The starting design was an 81-residue minibinder of three helices, set against a TfoX N-terminal domain-containing protein from Rhodospirillales. All structures and binding effects described here were computed, and none was measured.

Target sequence: MAVSKDYLDWLCERLEPLGPITPRRMFSGAGLFIDGAMFGIVLNDTLYWKSDALTAAQFDAADCAPFSYQKKTGTTIVAALRKCPDEAFDEDDLLLDWARLGLEAGRRAALKKAARKARTKKPSAKASRAKKVKTKP

Starting design: DENYYSIDENLIEMLLFILGVMLESEELDEEEAKSLFEIIDDVEELMEENGASEYEVRRLREHRRELIRRYREARRRRRRQ

This is the structural model for those sequences.
């Protein structure tokens, strides 16, 4: 079952100040992207923000539970996904503050990927021509 | 009454979706890869217990292959410094 289109439209309208959002709908939910960086995800009508080590403390302080599920041997916790606090939906500025944390984490992940690609492939020939002669060890 | 879609089958779809999104948008280090491997193992176990469509099985195989590839690449880069 896809997430409600009306809910996604409403959410994206409220989040418009972040930038051009591309919702990517899938079978059971939607990922929220800006410029290829995933910053949030809707699963069964529950909104989660992407989190990383730099944002975890802020989500912890507000008791934003990570996405989790039950299995035979216990509970698996997905720390990279933090539930949006219910009070964030009370005001657009609050919702945007939380969404910006998700976007920070999403952009860091995208920057790590871009930096890896830049190291393995250098398209700028001018920078290569300017290299100093260096003795190798 | 009918073949009602169980909570476990809904969980399979949700986890496959999460795997797909995270694998597309992230550079994985070893800790992130371990977490994703745990999710993949959980999905496989759920599929064995509850059944899965051919589409779902194919999706899981694709995610596992991609995660293994990126994990090996990440470990190789770690060794090189």
């Amino acid at each position: 079952m896809a997430v409600s289109k009306d809910y996604l439209d409403w959410l994206c309208e409220r989040l418009e100040p972040l930038g051009p959002i591309t919702p990517r709908r899938m079978f059971s939910g939607a990922g929220l992207f800006i410029d290829g960086a995933m910053f949030g995800i809707v699963l069964n009508d529950t909104l989660y923000w992407k989190s990383d080590a730099l944002t975890a403390a802020q989500f912890d302080a507000a008791d934003c539970a990570p996405f989790s599920y039950q299995k035979k041997t216990g509970t698996t916790i997905v720390a990279a996904l933090r539930k949006c606090p219910d009070e964030a939906f009370d005001e657009d500025d609050l919702l945007l503050d939380w969404a910006r944390l998700g976007l920070e984490a999403g952009r860091r992940a995208a920057l790590k990927k871009a930096a890896r690609k830049a190291r393995t492939k250098k398209p700028s020939a001018k920078a290569s021509r300017a290299k100093k002669v260096k003795t190798k060890p | 009454d009918e073949n009602y879609y169980s909570i476990d089958e809904n969980l399979i779809e949700m986890l496959l979706f999460i795997l797909g999104v995270m694998l597309e948008s992230e550079e994985l280090d070893e800790e992130e890869a371990k977490s994703l491997f745990e999710i993949i193992d959980d999905v496989e176990e759920l599929m064995e217990e509850n059944g899965a469509s051919e589409y779902e099985v194919r999706r899981l195989r694709e995610h596992r292959r991609e995660l293994i590839r990126r994990y090996r690449e990440a470990r190789r880069r770690r060794r090189r410094q």

The binder's first helix lay across a largely hydrophobic face. Its L11, M14 and L15 covered target F67 and Y69, while its F17, I18 and V21 reached a patch including target M26, M38, I41 and L43. Around the rim, binder E24, E26 and E27 formed salt bridges with target R24, K50 and R116, respectively. From the second helix, E38 and D42 paired with target K71, and E49 with target K72.

### Variant 1: positions 24 and 39

Substituting E to Q at position 24 and I to L at position 39 gave a large predicted loss. Binder E24 had paired with target R24, and binder I39 had grazed target Y69 and V78. Glutamine cannot form that salt bridge, but no reliable pose emerged to show which substitution mattered.

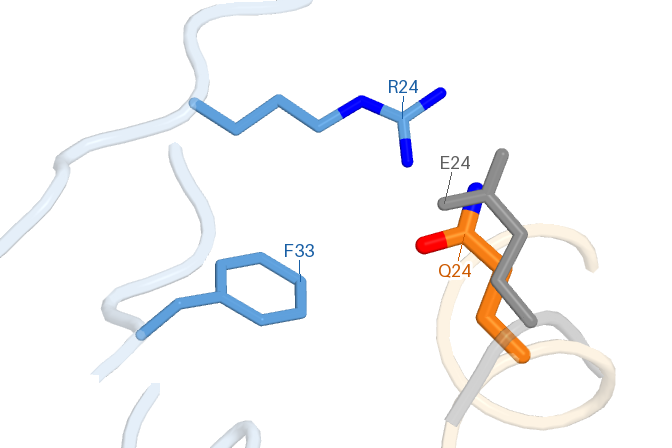
E to Q at position 24, overlaid on the earlier pose, with the old side chain gray, the new one orange and target R24 and F33 blue. Only one of the repeated predictions is pictured each time, with dashes for its possible hydrogen bonds; some don't hold up in repeat predictions, and the text doesn't count them.

### Variant 2: positions 39 and 42

With I to M at position 39 and D to E at position 42, the design ranked far lower. Binder D42 had hydrogen-bonded to target Y69 and T76 besides pairing with target K71. Glutamate keeps the charge but may reach too far for this network, although the variant could not be placed with confidence.

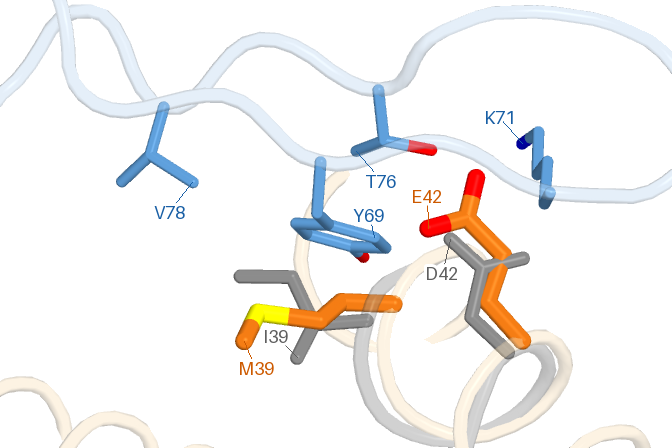
I to M at position 39 and D to E at position 42, overlaid on the earlier pose, with target Y69, K71, T76 and V78.

### Variant 3: positions 42 and 77

Computed binding went down sharply after D to K at position 42 and R to Y at position 77. The pose became uncertain. Removing binder R77 might have eased repulsion from target R116 and R119, but lysine at 42 probably introduced repulsion from target K71.

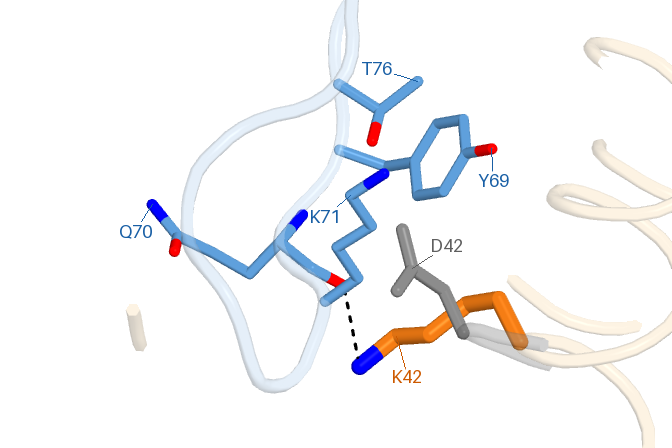
D to K at position 42, with target Y69, K71 and T76.

### Variant 4: positions 24 and 27

The modelled interaction got weaker with E to I at position 24 and E to Q at position 27. Isoleucine rested against target F33 but gave up the salt bridge to target R24 and a backbone hydrogen bond to target K113. Glutamine lost glutamate's hold on target K112, K113 and R116. The hydrophobic contact apparently did not repay the lost charge pairing.

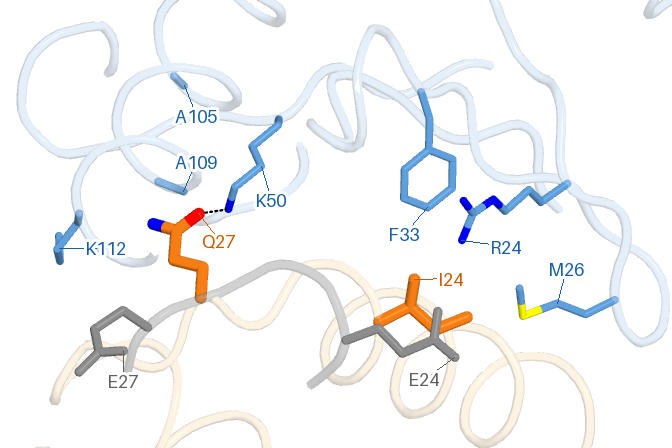
E to I at position 24 and E to Q at position 27, with target R24, F33 and K112.

### Variant 5: positions 39 and 77

Together, I to W at position 39 and R to Q at position 77 were predicted to be very harmful. No dependable binding mode remained. Tryptophan may have been too bulky for the space beside target Y69 and V78, though the removal of binder R77, which had leaned on target R116, could also have contributed.

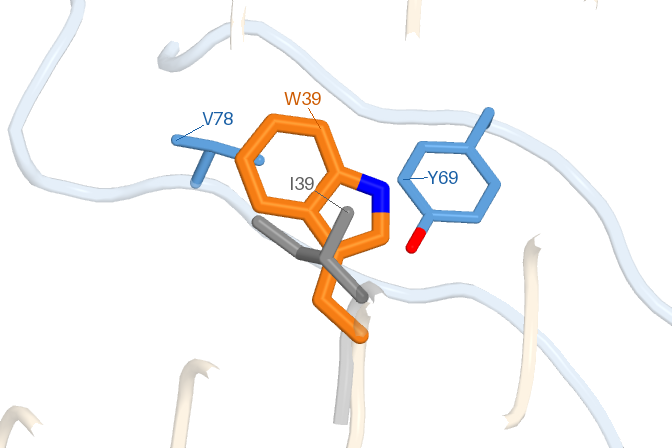
I to W at position 39, overlaid on the earlier pose, with target Y69 and V78.

### Variant 6: positions 11 and 42

A large predicted loss followed L to M at position 11 and D to S at position 42. Both original residues had touched target Y69, and the variant had no well-defined pose. Serine is short and uncharged, so it probably could not sustain aspartate's links to target Y69, K71 and T76 at once.

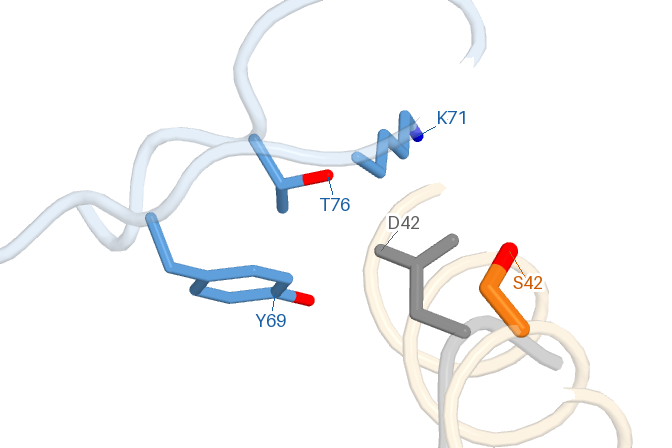
D to S at position 42, overlaid on the earlier pose, with target Y69, K71 and T76.

### Variant 7: positions 15 and 17

The variant carrying L to V at position 15 and F to M at position 17 ranked lower. Valine still met target F67 and Y69, while methionine kept phenylalanine's partners and added target F27. These contacts did not explain the loss; valine's poorer helix propensity was one possible cause.

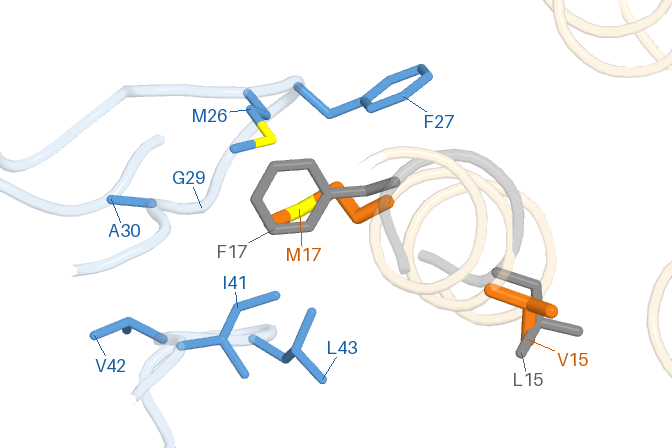
L to V at position 15 and F to M at position 17, with target M26, F27, I41 and L43.

### Variant 8: positions 13 and 15

Substituting E to D at position 13 and L to Y at position 15 made the modelled interaction much weaker. Binder E13 had rested on target F27, and binder L15 on target F67 and Y69. Tyrosine may have crowded that aromatic pair, but the pose was too uncertain to tell.

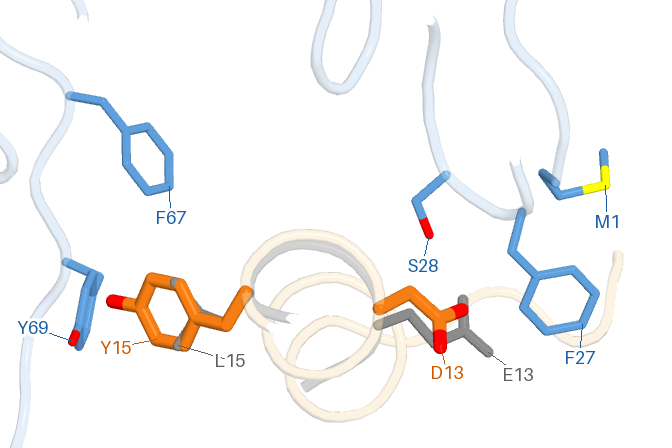
E to D at position 13 and L to Y at position 15, overlaid on the earlier pose, with target F27, F67 and Y69.

### Variant 9: positions 35 and 63

Substituting S to L at position 35 and H to Y at position 63 gave a large predicted gain. Neither original residue had made steady contact with the target. Leucine now packed against target V78, plausibly extending the hydrophobic interface, while tyrosine only brushed target F27. Binder L16 and F17 also settled against target F27, and binder E38 gained a hydrogen bond to target T76, though binder E49 lost its packing against target K72. Neither substitution was tested alone, and both were carried forward in the working design.

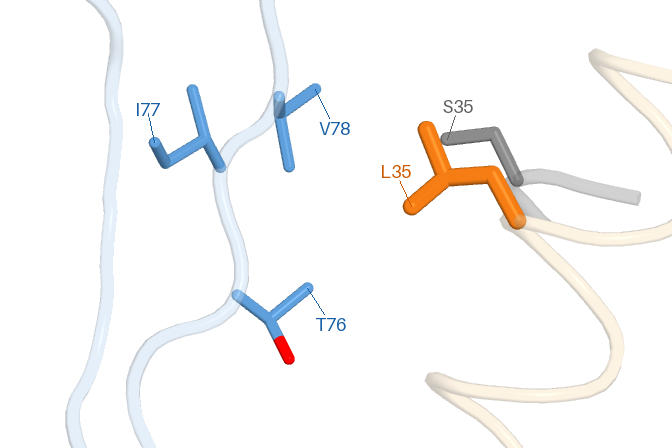
S to L at position 35, with target T76, I77 and V78.

### Variant 10: positions 23 and 38

Against the new working design, L to Q at position 23 and E to S at position 38 ranked far lower. Serine hydrogen-bonded to target K71, where glutamate had supplied both a salt bridge and a hydrogen bond to target T76. Position 23 lost a glancing contact with target K113, and binder E27 lost its bridge to target R116. Poorer charge pairing was a likely cause.

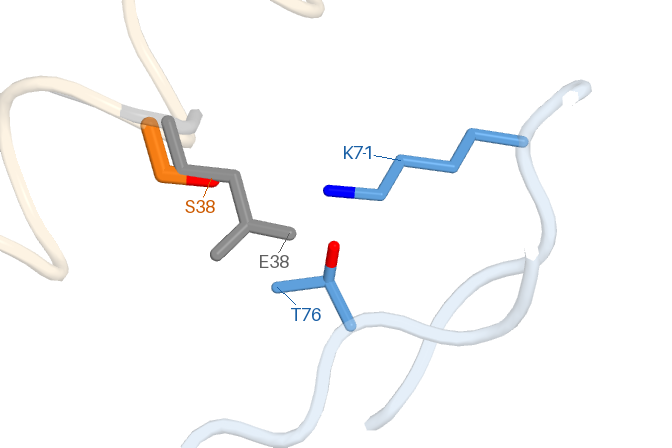
E to S at position 38, with target K71 and T76.

### Variant 11: positions 15 and 21

Computed binding went down with L to F at position 15 and V to D at position 21. Phenylalanine retained target F67 and Y69, and aspartate added a salt bridge to target K50. However, the binder shifted, and its L11, M14 and L16 lost their packing against target aromatic rings. A charge beside hydrophobic target M38 may also have been costly to desolvate.

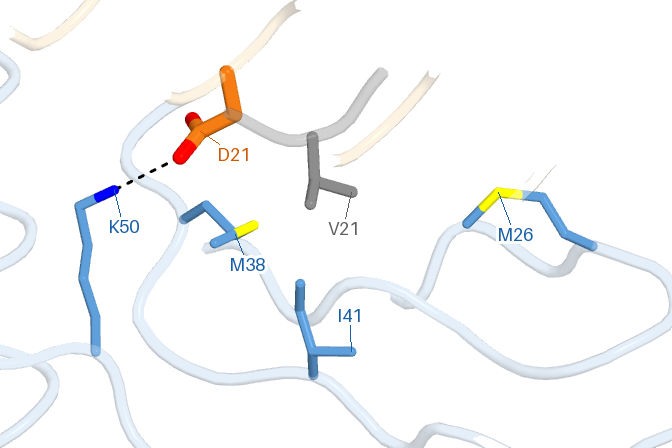
V to D at position 21, with target M26, M38, I41 and K50.

### Variant 12: positions 15 and 49

The pairing of L to Y at position 15 with E to Y at position 49 was predicted to be very harmful. It removed the acid that had bridged to target K72 and left no trustworthy pose. As in variant 8, tyrosine at 15 may have fitted poorly against target F67 and Y69.

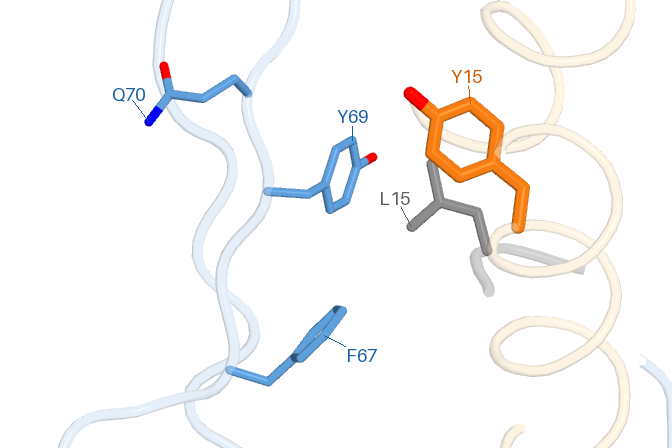
L to Y at position 15, with target F67, Y69 and Q70.

### Variant 13: positions 16 and 73

After L to S at position 16 and E to K at position 73, the modelled interaction got much weaker. Leucine had covered target F27 and glutamate had paired with target R116, but neither replacement held a steady contact. The pose shifted, and binder F17 also lost target F27. Uncovering that ring and reversing a charge near a basic helix were both plausible penalties.

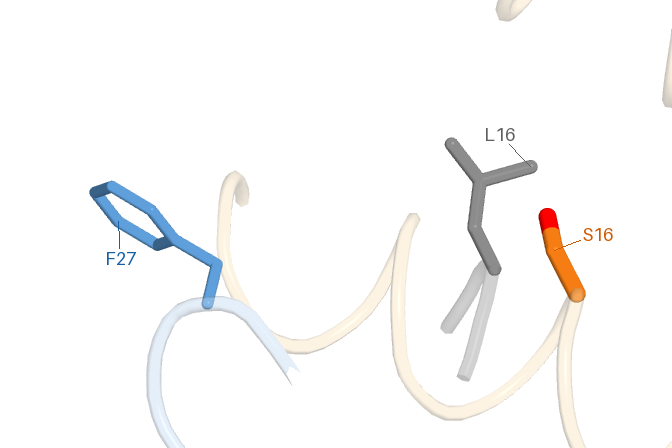
L to S at position 16, with target F27.

### Variant 14: positions 13 and 49

Substituting E to Q at position 13 and E to Q at position 49 was predicted to be harmless, with no clear gain. Binder Q13 lay more closely against target F27, while binder Q49 kept only a faint contact with target K72. That salt bridge seemed dispensable, unless the two effects cancelled. The working design was unchanged.

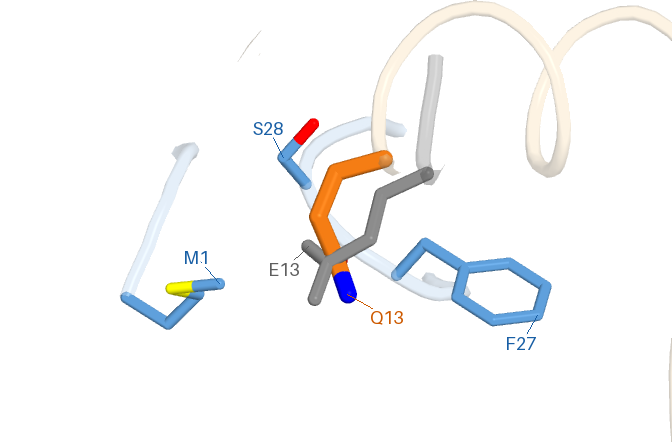
E to Q at position 13, with target M1, F27 and S28.

### Variant 15: positions 13 and 17

With E to G at position 13 and F to L at position 17, the design ranked higher. Glycine, like glutamate, only skimmed target F27 and S28. Leucine kept target M26, G29, A30, I41 and L43 but released F27. Binder I18, V21 and E56 gained packing against target L81, F33 and F27, respectively, while binder M14 and M22 lost target F67 and V78. The smaller side chains may have let the helix seat better, though their contributions could not be separated. Both entered the working design.

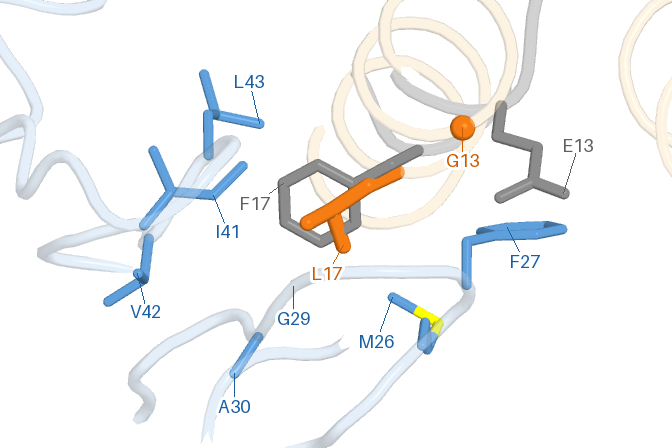
E to G at position 13 and F to L at position 17, with target M26, F27, I41 and L43.

### Variant 16: positions 15 and 26

Computed binding went down steeply with L to H at position 15 and E to G at position 26. Histidine kept target Y69 but lost F67, and glycine removed the salt bridge to target K50. Binder L11 and V21 also lost their packing against target Y69 and F33, respectively. Poorer hydrophobic cover and the missing charge could each have contributed.

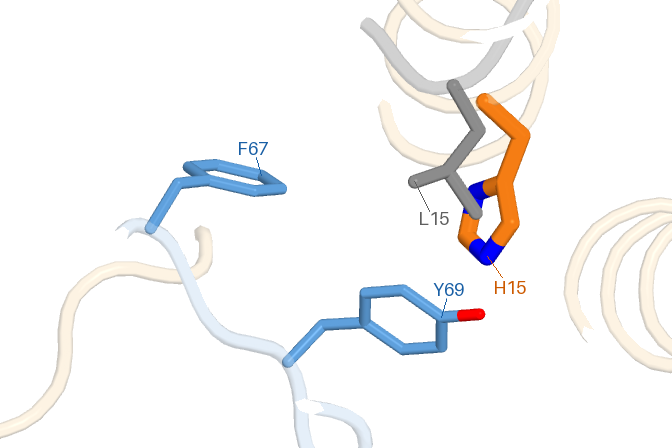
L to H at position 15, with target F67 and Y69.

### Variant 17: positions 5 and 27

The rank was essentially unchanged by Y to D at position 5 and E to D at position 27. Position 5 lost a marginal contact with target Q70, and binder N10 a hydrogen bond to target N44. Binder D27 preserved the contacts with target K112, K113 and R116, including the salt bridge. Set beside variant 4, this suggested that charge mattered more than length there. Neither substitution was kept.

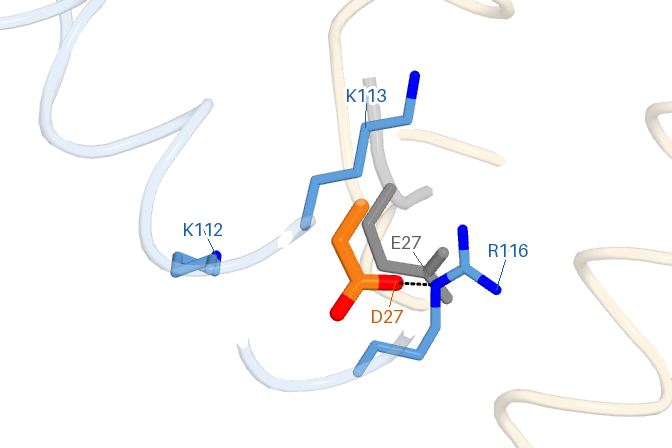
E to D at position 27, with target K112, K113 and R116.

### The final design and the target's preferences

Variant 15 was the best design overall and ranked far higher than the start. It carried E to G at position 13, F to L at position 17, S to L at position 35 and H to Y at position 63.

Final design: DENYYSIDENLIGMLLLILGVMLESEELDEEEAKLLFEIIDDVEELMEENGASEYEVRRLREYRRELIRRYREARRRRRRQ

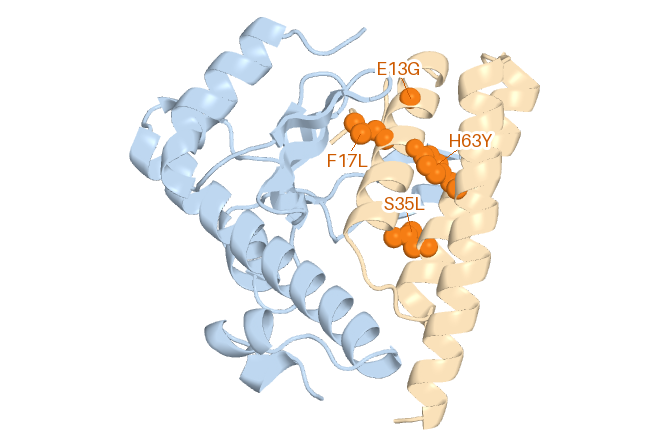
The final complex, with the target pale blue, the binder pale orange and the side chains that differ from the start as orange spheres.

Because substitutions came in pairs, preferences at single positions remained inferences. The predictions favored a binder core of medium-sized aliphatic side chains: L15 against target F67 and Y69, L16 against target F27, and L17, I18 and V21 over the patch around target M26, M38 and L43. On the second helix, they favored L35 against target V78 and I39 against target Y69.

At the rim, they favored acids at binder positions 24, 26, 38 and 42, facing target R24, K50 and K71, and at 27 and 73, facing target R116. Position 42 appeared to need aspartate specifically, whereas 27 accepted either acid, and 13 and 49 could do without a charge. The predictions argued against rings or valine at 15, a charge at 21, replacing binder I39 or D42, and neutralizing or reversing the main acids that faced the target's basic rim.